Our starting design is a 94-residue minibinder, and it sits against the target mostly through two helices. The target is the RNase III domain of ribonuclease 3 from Mycobacterium leprae, an enzyme that cuts double-stranded RNA. Everything I show, the structures and the rankings alike, is computed; none of it has been measured.

The target sequence: PRQALLDAFGVDLPDELLSLALTHRSYAYEHGGLPTNERLEFLGDAVLSLTITDELFHRHPDRSEGDLAKLRASVVNTQALAYVARNLSDGGLGVYLLLGRGETNTGGADKSSILADGMESLLGAIYLHHG

The starting binder: SIEELIEKLEKLYEENVDEKPSVVKRVLGRLALNALKRFVESDSPIPSESIAEAIARMILFGLGPDSEKSSEASEKTKELVKEIREAKKKRLEQ

Predicted complex (target, then binder):
């Protein structure tokens, strides 16, 4: 079942790391305090920002820092990441996230913030495993 | 047709993707391309202009920065994403 997600990303990940990246804090809390994806999200946010900043710096040598910051924000934002997350596979990223019952019942699998954070955690995991 | 535009964009990406840059850039480009394909194939909402521009930029990042081929491919990618969005919008209006 999760192979379709890995195929969408075009990389492989160890099962334990993939499961960690998909574990939202609401799920972890309900299951005795499992490790959450929050640290991978933290790493992924930095990796994504650095990667995009590096690319923009080299592609746009004539633009000011202010312009580069605006361009980065136009790509690295909750709505853009969530849109990609919703459309990366049948059912989107949300069907793979491990969410607690309360979060699921309020539509957490389709919340932009949860989807964007999930994208960042997966990118963090990918960076950690592949470099 | 929309399907022909998607095929052109996929071919452009596959011929120009930079296999040496950060795996994160390649993944972003692949995901953005796949998201656009699925938008076309489904009842997903039309992305706003700002989201469509973000998708185009993500695809571009997968192409890498350092070749004249990449510059030409970058301009074609922006054009194709815009055309795909407009074509789908018109199809839905019918």
């Amino acid at each position: 079942p999760r192979q379709a997600l890995l195929d969408a990303f075009g990389v492989d990940l160890p099962d334990e790391l993939l499961s960690l990246a998909l574990t939202h804090r609401s799920y972890a809390y309900e299951h005795g305090g499992l490790p959450t994806n929050e640290r991978l999200e933290f790493l992924g946010d930095a990796v994504l920002s650095l990667t995009i900043t590096d690319e923009l710096f080299h592609r746009h040598p004539d633009r000011s820092e202010g312009d580069l910051a605006k361009l980065r924000a136009s790509v690295v934002n909750t709505q853009a990441l969530a849109y990609v997350a919703r459309n990366l596979s049948d059912g989107g990223l949300g069907v793979y996230l491990l969410l607690g019952r309360g979060e699921t019942n309020t539509g957490g699998a389709d919340k932009s913030s949860i989807l964007a954070d999930g994208m960042e955690s997966l990118l963090g995991a990918i960076y950690l495993h592949h470099g | 047709s929309i399907e022909e535009l998607i095929e052109k964009l996929e071919k452009l990406y596959e011929e120009n993707v930079d296999e040496k840059p950060s795996v994160v850039k390649r993944v972003l480009g692949r995901l953005a391309l796949n998201a656009l394909k699925r938008f076309v194939e489904s009842d997903s909402p039309i992305p706003s202009e700002s989201i469509a521009e973000a998708i185009a930029r993500m695809i571009l990042f997968g192409l890498g920065p350092d070749s004249e081929k990449s510059s030409e491919a970058s301009e074609k990618t922006k054009e194709l994403v815009k055309e795909i969005r407009e074509a789908k919008k018109k199809r839905l209006e019918q």

The binder's second helix, roughly residues 23 to 39, lies along a greasy strip of the target. V23 and V27 rest on the target's I126, V27 and L31 on its F9, and L28 on its L48. Charge frames that strip: the binder's K25 pairs with the target's E55, and its R38 with D90. Then comes a loop, where S44 hydrogen-bonds to the target's N87. The third helix follows, with I51 and I55 against Y83, and M58 and F61 against V75. In each round we make two substitutions and compare the result with the baseline, meaning the best design so far.

Round one makes two substitutions on helix 2: A to G at position 35 and F to A at position 39. A35 sits snugly on the target's V84 and N87, while F39 only grazes Y83 and N87. The pair leaves predicted binding about level, so the baseline stays. G35 now just brushes N87, while A39 settles against Y83 and N87. Perhaps the loss of a methyl group at one position is offset at the other, but the two aren't separated.

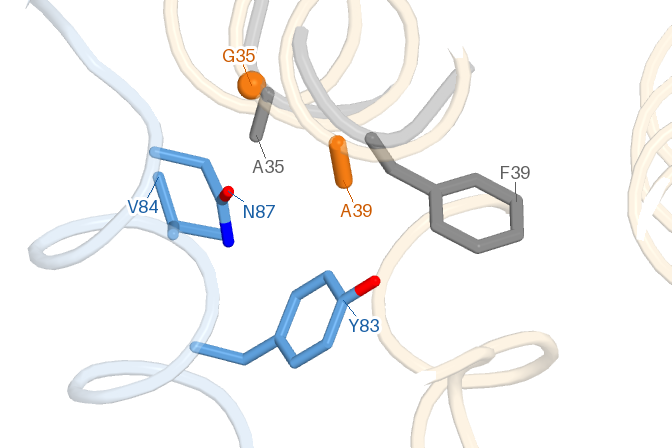
Close-up of A35G and F39A beside the target's Y83, V84 and N87, with the old side chains in gray, the new ones in orange and the target's residues in blue. Throughout, dashed lines are the polar contacts of just the one model drawn; a bond that most other predictions lack is treated as absent in the text.

Round two takes N to R at position 34 and R to Y at position 38, both on helix 2. N34 grazes the target's A8 and N87. R38 lies over N87, L88 and S89 and holds a salt bridge to D90. This double substitution is predicted to boost binding, and it becomes the new baseline. R34 now rests on A8 and L88 and hydrogen-bonds to L88's backbone. Y38 gives up the salt bridge but keeps a hydrogen bond to D90 while covering N87 and S89. A likely reason is that both new side chains combine reach with polarity, though we can't divide the credit.

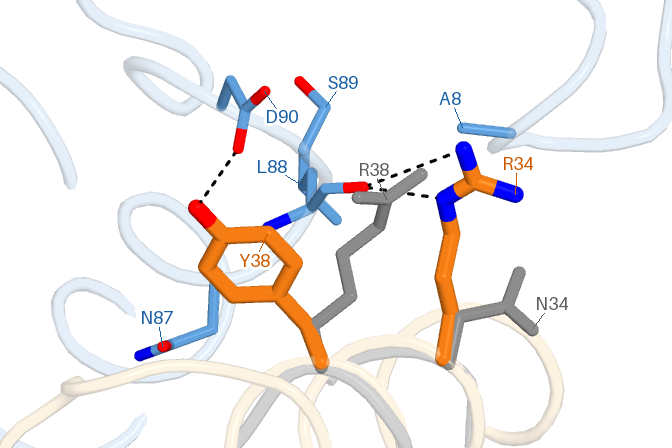
Close-up of N34R and R38Y with the target's A8, N87, L88, S89 and D90.

Round three puts R in place of L at position 31 and L in place of F at position 39. L31 is buried against the target's A8, F9 and L88; F39 still only grazes Y83 and N87. The design ranks far lower, and the baseline stays. The model no longer settles on a trustworthy placement, so there are no new contacts to read. My inference is that a positive charge is a poor replacement for a greasy side chain facing F9 and L88, though the change at 39 may contribute.

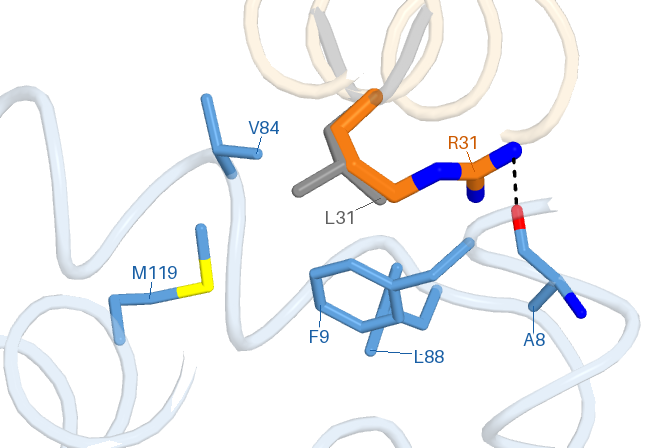
Close-up of L31R with the target's A8, F9, V84, L88 and M119.

Round four returns to position 38, Y to H, and adds I to V at position 46 in the loop. Y38 covers N87, S89 and D90 and hydrogen-bonds to D90; I46 barely meets Y83. Predicted binding is essentially unchanged, and the baseline stays. H38 covers the same three residues and hydrogen-bonds to N87, D90 and the backbone of S89, while V46 still only skims Y83. H, like Y, is an aromatic ring that can hydrogen-bond, which may be why the swap is tolerated.

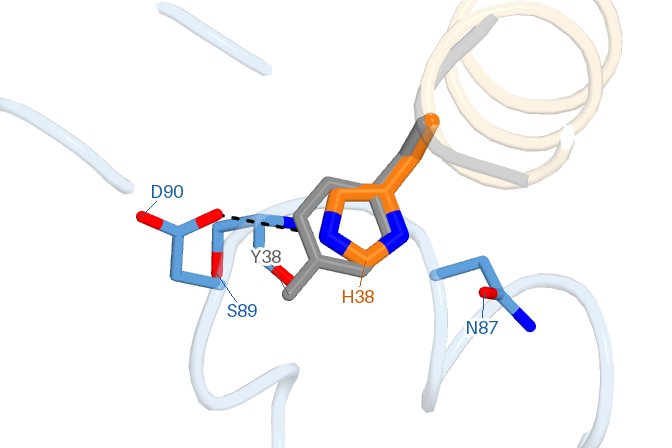
Close-up of Y38H with the target's N87, S89 and D90.

Round five has R to N at position 26, which makes no lasting contact with the target, and R to K at position 57 on helix 3, where R57 lies against V75. The pair is predicted to diminish binding, so we keep the baseline. K57 stays on V75 and even gains a hydrogen bond to S74. Elsewhere, though, R30 loses its hydrogen bonds to the backbone of D7 and A8, and V23 comes away from I126. Those losses may outweigh the gain, but the contacts don't say which substitution causes them.

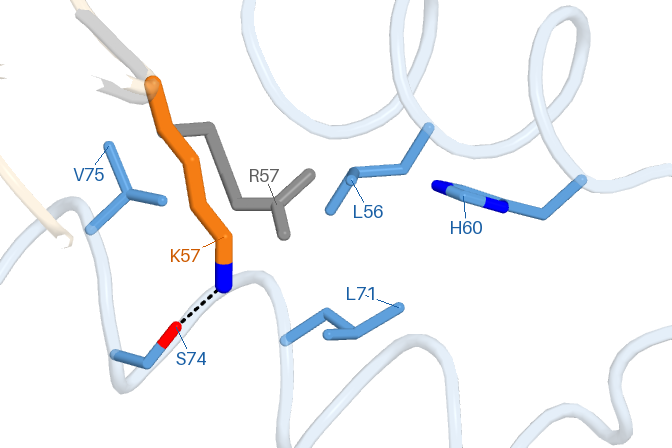
Close-up of R57K with the target's L56, H60, L71, S74 and V75.

Round six substitutes F for L at position 28 and N for F at position 39. L28 touches the target's L48 and I52 lightly, and F39 grazes Y83 and N87. This version ranks lower than the baseline, which stands. Locally it looks richer: F28 reaches L48, I52, V75 and L81, and N39 hydrogen-bonds to Y83. But V23 loses I126, S44 loses its hydrogen bond to N87, and P45's backbone loses its own to Y83. Perhaps the bulkier F28 fits only at its neighbors' expense.

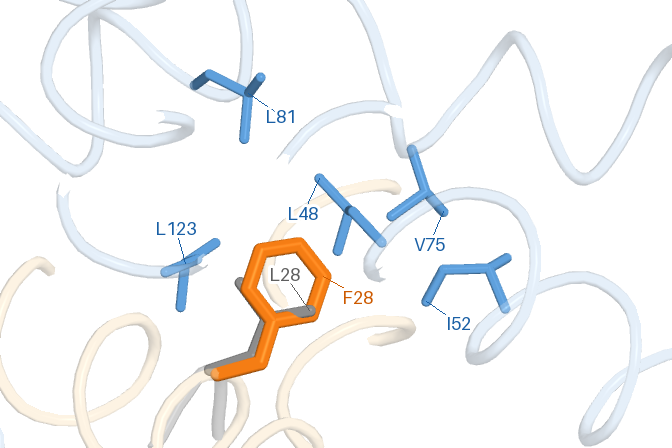
Close-up of L28F with the target's L48, I52, V75, L81 and L123.

Round seven pairs S to T at position 22, just ahead of helix 2, with A to L at position 35. S22 skims T51, and A35 is tucked against V84 and N87. The result ranks far lower, and the baseline holds. Again the model finds no placement to trust. The likelier culprit is L35, since a much larger side chain has to fit where a methyl group sat, but the pair is untested singly.

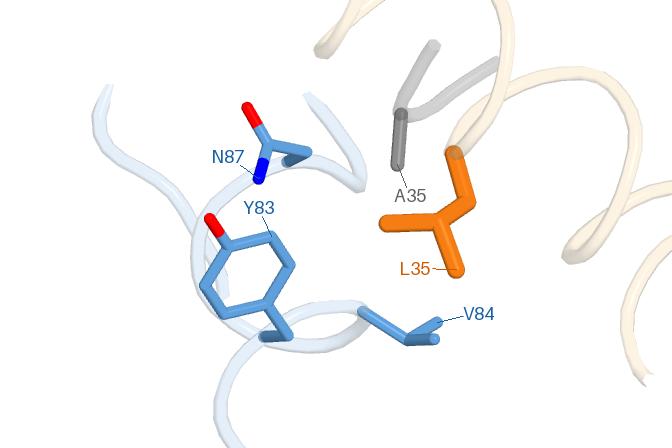
Close-up of A35L with the target's Y83, V84 and N87.

Round eight works at the end of helix 3 and the loop after it: L to E at position 60 and G to R at position 64. L60 barely meets the target's R59, while G64 hydrogen-bonds to R59 through its own backbone. Together they are predicted to diminish binding, and the baseline remains. E60 does form a salt bridge with R59, as its charge would suggest. However, R64 has no lasting contact, and F61 slips off V75. One new charge pair may simply not repay those losses.

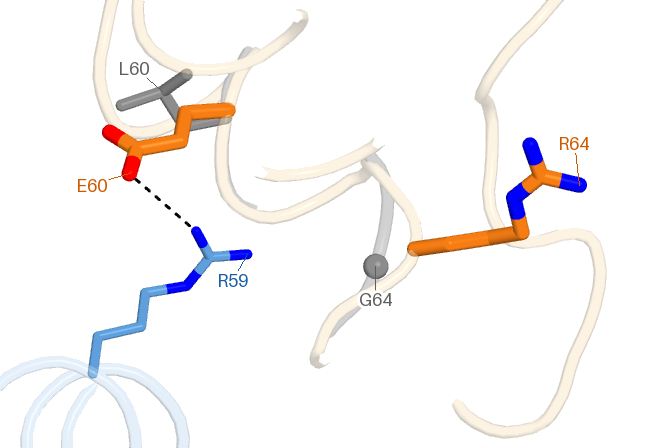
Close-up of L60E and G64R with the target's R59.

Round nine replaces S with I at position 44 and G with P at position 64. S44 hydrogen-bonds to N87, and G64's backbone does the same with R59. The design ranks far lower; the baseline stays. I44 merely grazes Y83 and N87, and P64 grazes R59. The backbones of L63 and P45 trade places, one gaining a hydrogen bond to R59, the other losing one to Y83, and Y38 lets go of D90. Greasy I44 can't replace the serine's hydrogen bond, which is probably part of the story.

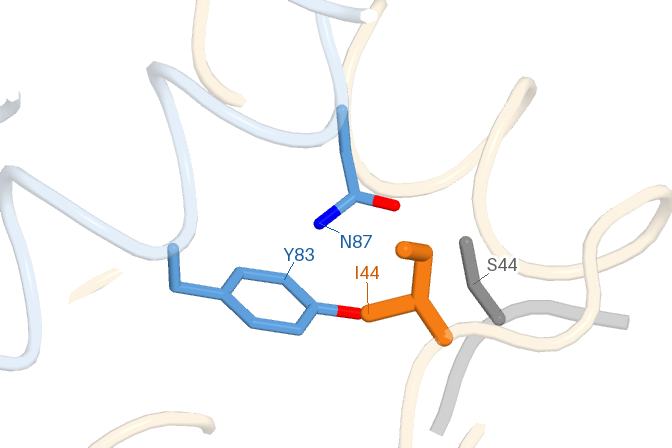
Close-up of S44I with the target's Y83 and N87.

Round ten tries E for A at position 35 and L for I at position 55. A35 rests on V84 and N87, and I55 on Y83. Predicted binding drops by a large margin, and the baseline is kept. No reliable placement emerges. E is both larger than A and charged, a doubtful match for V84, while I to L is a milder change; still, the two arrive together.

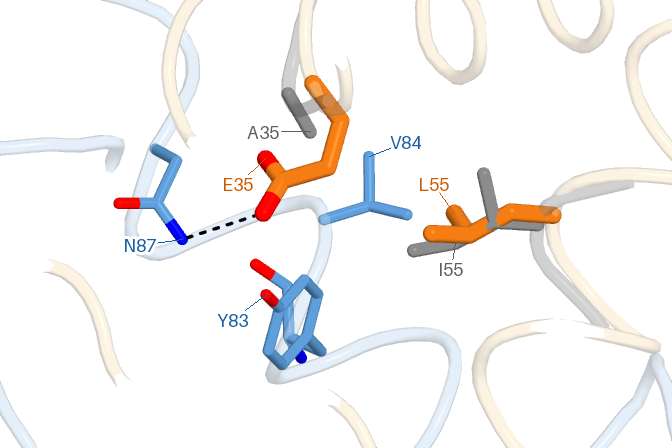
Close-up of A35E and I55L with the target's Y83, V84 and N87.

Round eleven trims V to A at position 24 and turns F into Y at position 61. V24 rests on the target's V47 and Y127; F61 sits on I52, E55 and V75. The pair ranks lower, leaving the baseline in place. A24 only skims V47 and L123. Y61 keeps I52 and E55 and picks up L56 and R59, but leaves V75. Lost greasy contact at both positions is a reasonable explanation.

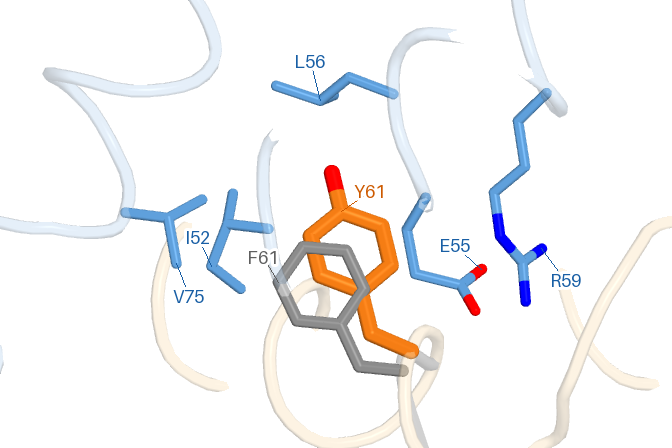
Close-up of F61Y with the target's I52, E55, L56, R59 and V75.

Round twelve brings P to position 35 in place of A, and L to position 57 in place of R. A35 lies on V84 and N87, R57 on V75. This one ranks far lower, so the baseline stands. Oddly, P35 touches Y83 as well as V84 and N87, and L57 stays on V75. Y38 does lose its hydrogen bond to D90, and V23 loses I126. Proline commonly disrupts helices, and position 35 is mid-helix, so that is my best guess.

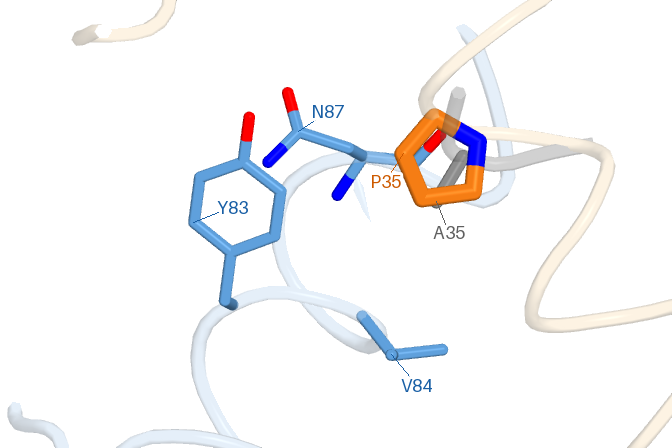
Close-up of A35P with the target's Y83, V84 and N87.

Round thirteen goes from R to Q at position 57 and from P to S at position 65, in the loop after helix 3. R57 rests on V75; P65 has no steady partner on the target. The pair is predicted to boost binding and becomes the new baseline. Q57 keeps V75, and S65 just grazes E55 and R59. These small contact changes don't really explain the gain, and we can't assign it to either substitution.

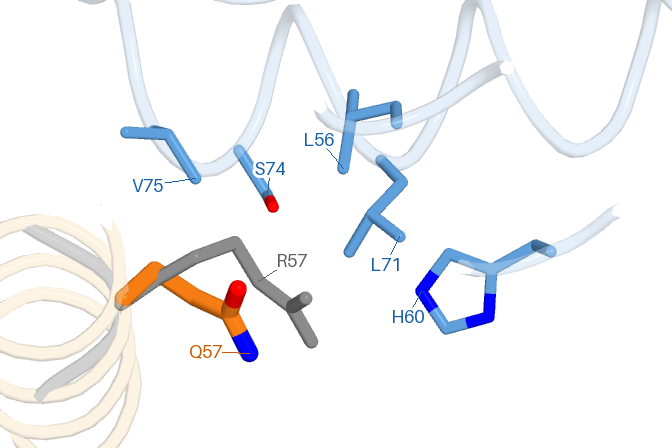
Close-up of R57Q with the target's L56, H60, L71, S74 and V75.

Round fourteen sets S at position 25 in place of K, and R at position 88 in place of K. K25 lies on T51 and forms a salt bridge with E55; K88, on helix 4, touches nothing steadily. The design ranks lower, and the baseline stays. S25 only grazes T51 and E55, and R88 remains out of contact. The lost charge pair with E55 is the plainest explanation.

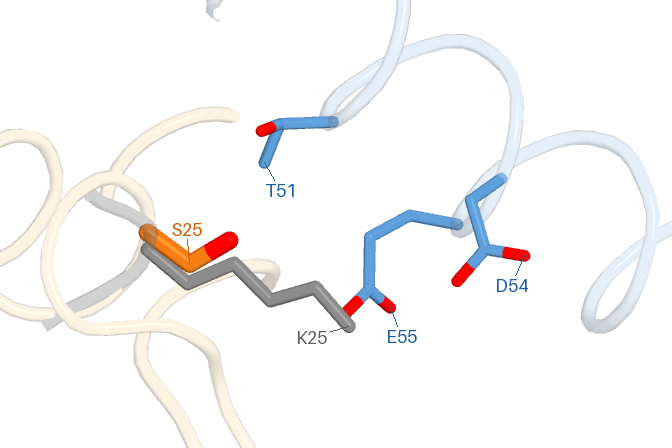
Close-up of K25S with the target's T51, D54 and E55.

Round fifteen enlarges F to W at position 39 and changes S to Q at position 50, at the start of helix 3. F39 grazes Y83, and S50 grazes S74. Predicted binding falls sharply; the baseline holds. W39 gains a firm hold on Y83, yet V23 loses I126, V24 loses T51 and R30 loses F9. The larger ring may disturb the rest of the helix, though Q50, now without a steady contact, could share the blame.

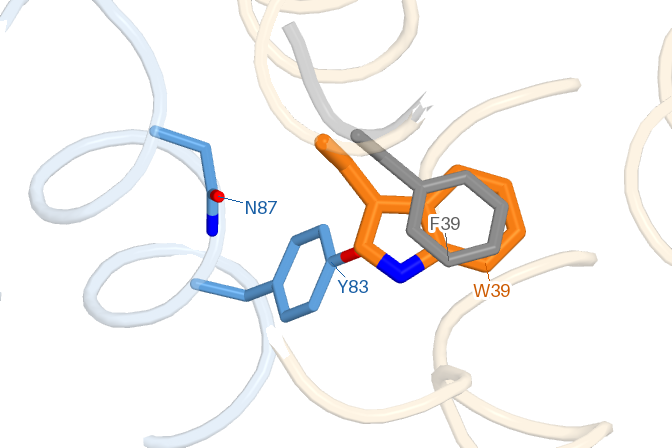
Close-up of F39W with the target's Y83 and N87.

Round sixteen keeps S to Q at position 50 but pairs it with Y to K at position 38. Y38 covers N87, S89 and D90 and hydrogen-bonds to D90. The combination is predicted to diminish binding, so the baseline remains. K38 holds only N87, and Q50 still grazes S74. Losing the aromatic ring and its hydrogen bond plausibly matters: K has the charge to attract D90, but no contact with it appears.

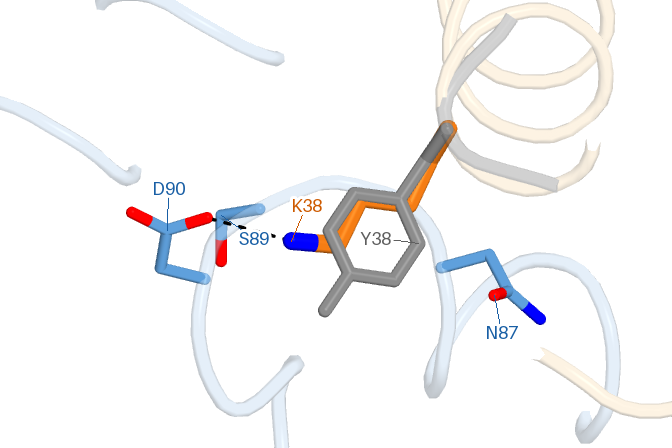
Close-up of Y38K with the target's N87, S89 and D90.

Round seventeen exchanges S for D at position 44 and S for Q at position 74, on helix 4. S44 hydrogen-bonds to N87; S74 skims R59. The design ranks far lower, and the baseline stays. Q74 gains a hydrogen bond to R59, but D44 only grazes N87, and both Y38's hydrogen bond to D90 and P45's backbone bond to Y83 disappear. A negative charge may be unwelcome here, with D90 close by.

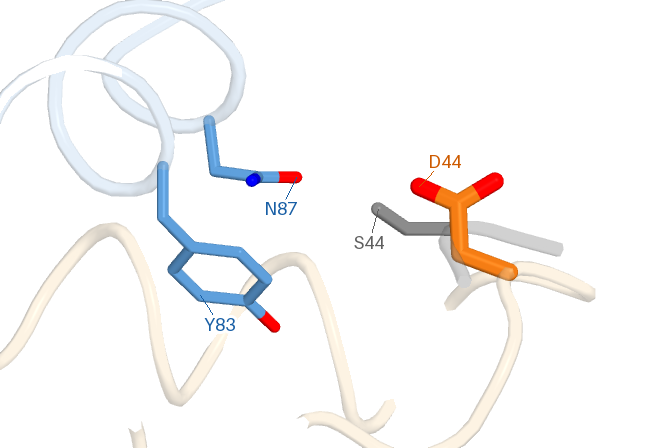
Close-up of S44D with the target's Y83 and N87.

Round eighteen repeats S to Q at position 74, now with I to L at position 6 on helix 1. S74 skims R59, and I6 has no steady contact. Predicted binding comes out about equal, and the baseline is unchanged. Q74 rests on R59, while L6 stays clear of the target. The contact gained at R59 seems to carry little weight.

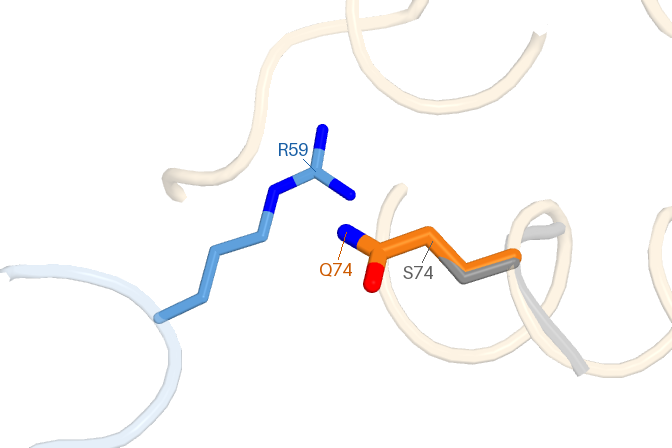
Close-up of S74Q with the target's R59.

That leaves the design from round thirteen as the best overall. It differs from the start by R34, Y38, Q57 and S65, and it is predicted to bind far better than the start.

The final binder: SIEELIEKLEKLYEENVDEKPSVVKRVLGRLALRALKYFVESDSPIPSESIAEAIAQMILFGLGSDSEKSSEASEKTKELVKEIREAKKKRLEQ

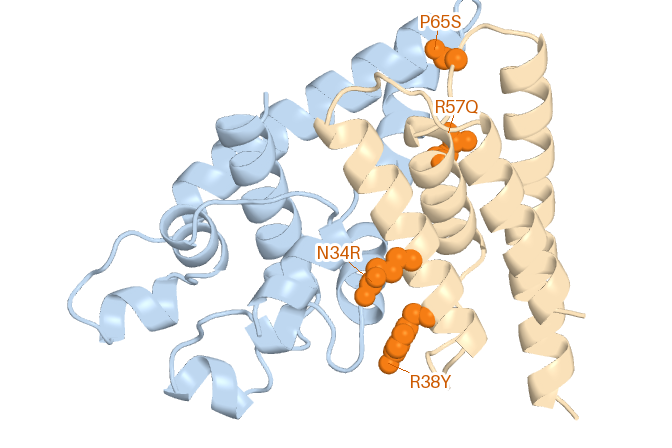
The whole final complex, with the target in pale blue, the binder in pale orange, and the side chains that differ from the start as orange spheres.

So what does this target want? The predictions favor a greasy face on helix 2. V23, V24, V27, L28 and L31 line up against F9, L48, I126 and their neighbors, and charge at 31 or a smaller side chain at 24 came with weaker predicted binding. Even a larger greasy residue at 28 didn't help.

At 35, keep it small: A or G held level, while L, E and P all came with large predicted losses, each alongside another substitution. Position 39 is less clear. A was tolerated, and L, N and W were not, but never in isolation.

Around the rim, polarity matters. K25 suits E55. R34 reaches L88, and at 38 an aromatic ring that can hydrogen-bond, Y or H, looks better than K. S44 suits N87: both I and D there came with large predicted losses. Since Q74 was harmless alongside L6, suspicion in round seventeen falls mainly on D44.

On helix 3, keep I51 and I55 on Y83, and M58 and F61 on V75. Q is the favored choice at 57, with the caveat that S65 arrived with it. At 64, both R and P came with losses, so G is the safer choice.

Finally, be wary of judging a substitution by its own contacts alone. F28, E60 and W39 all gained some locally, and each of those designs still ranked lower.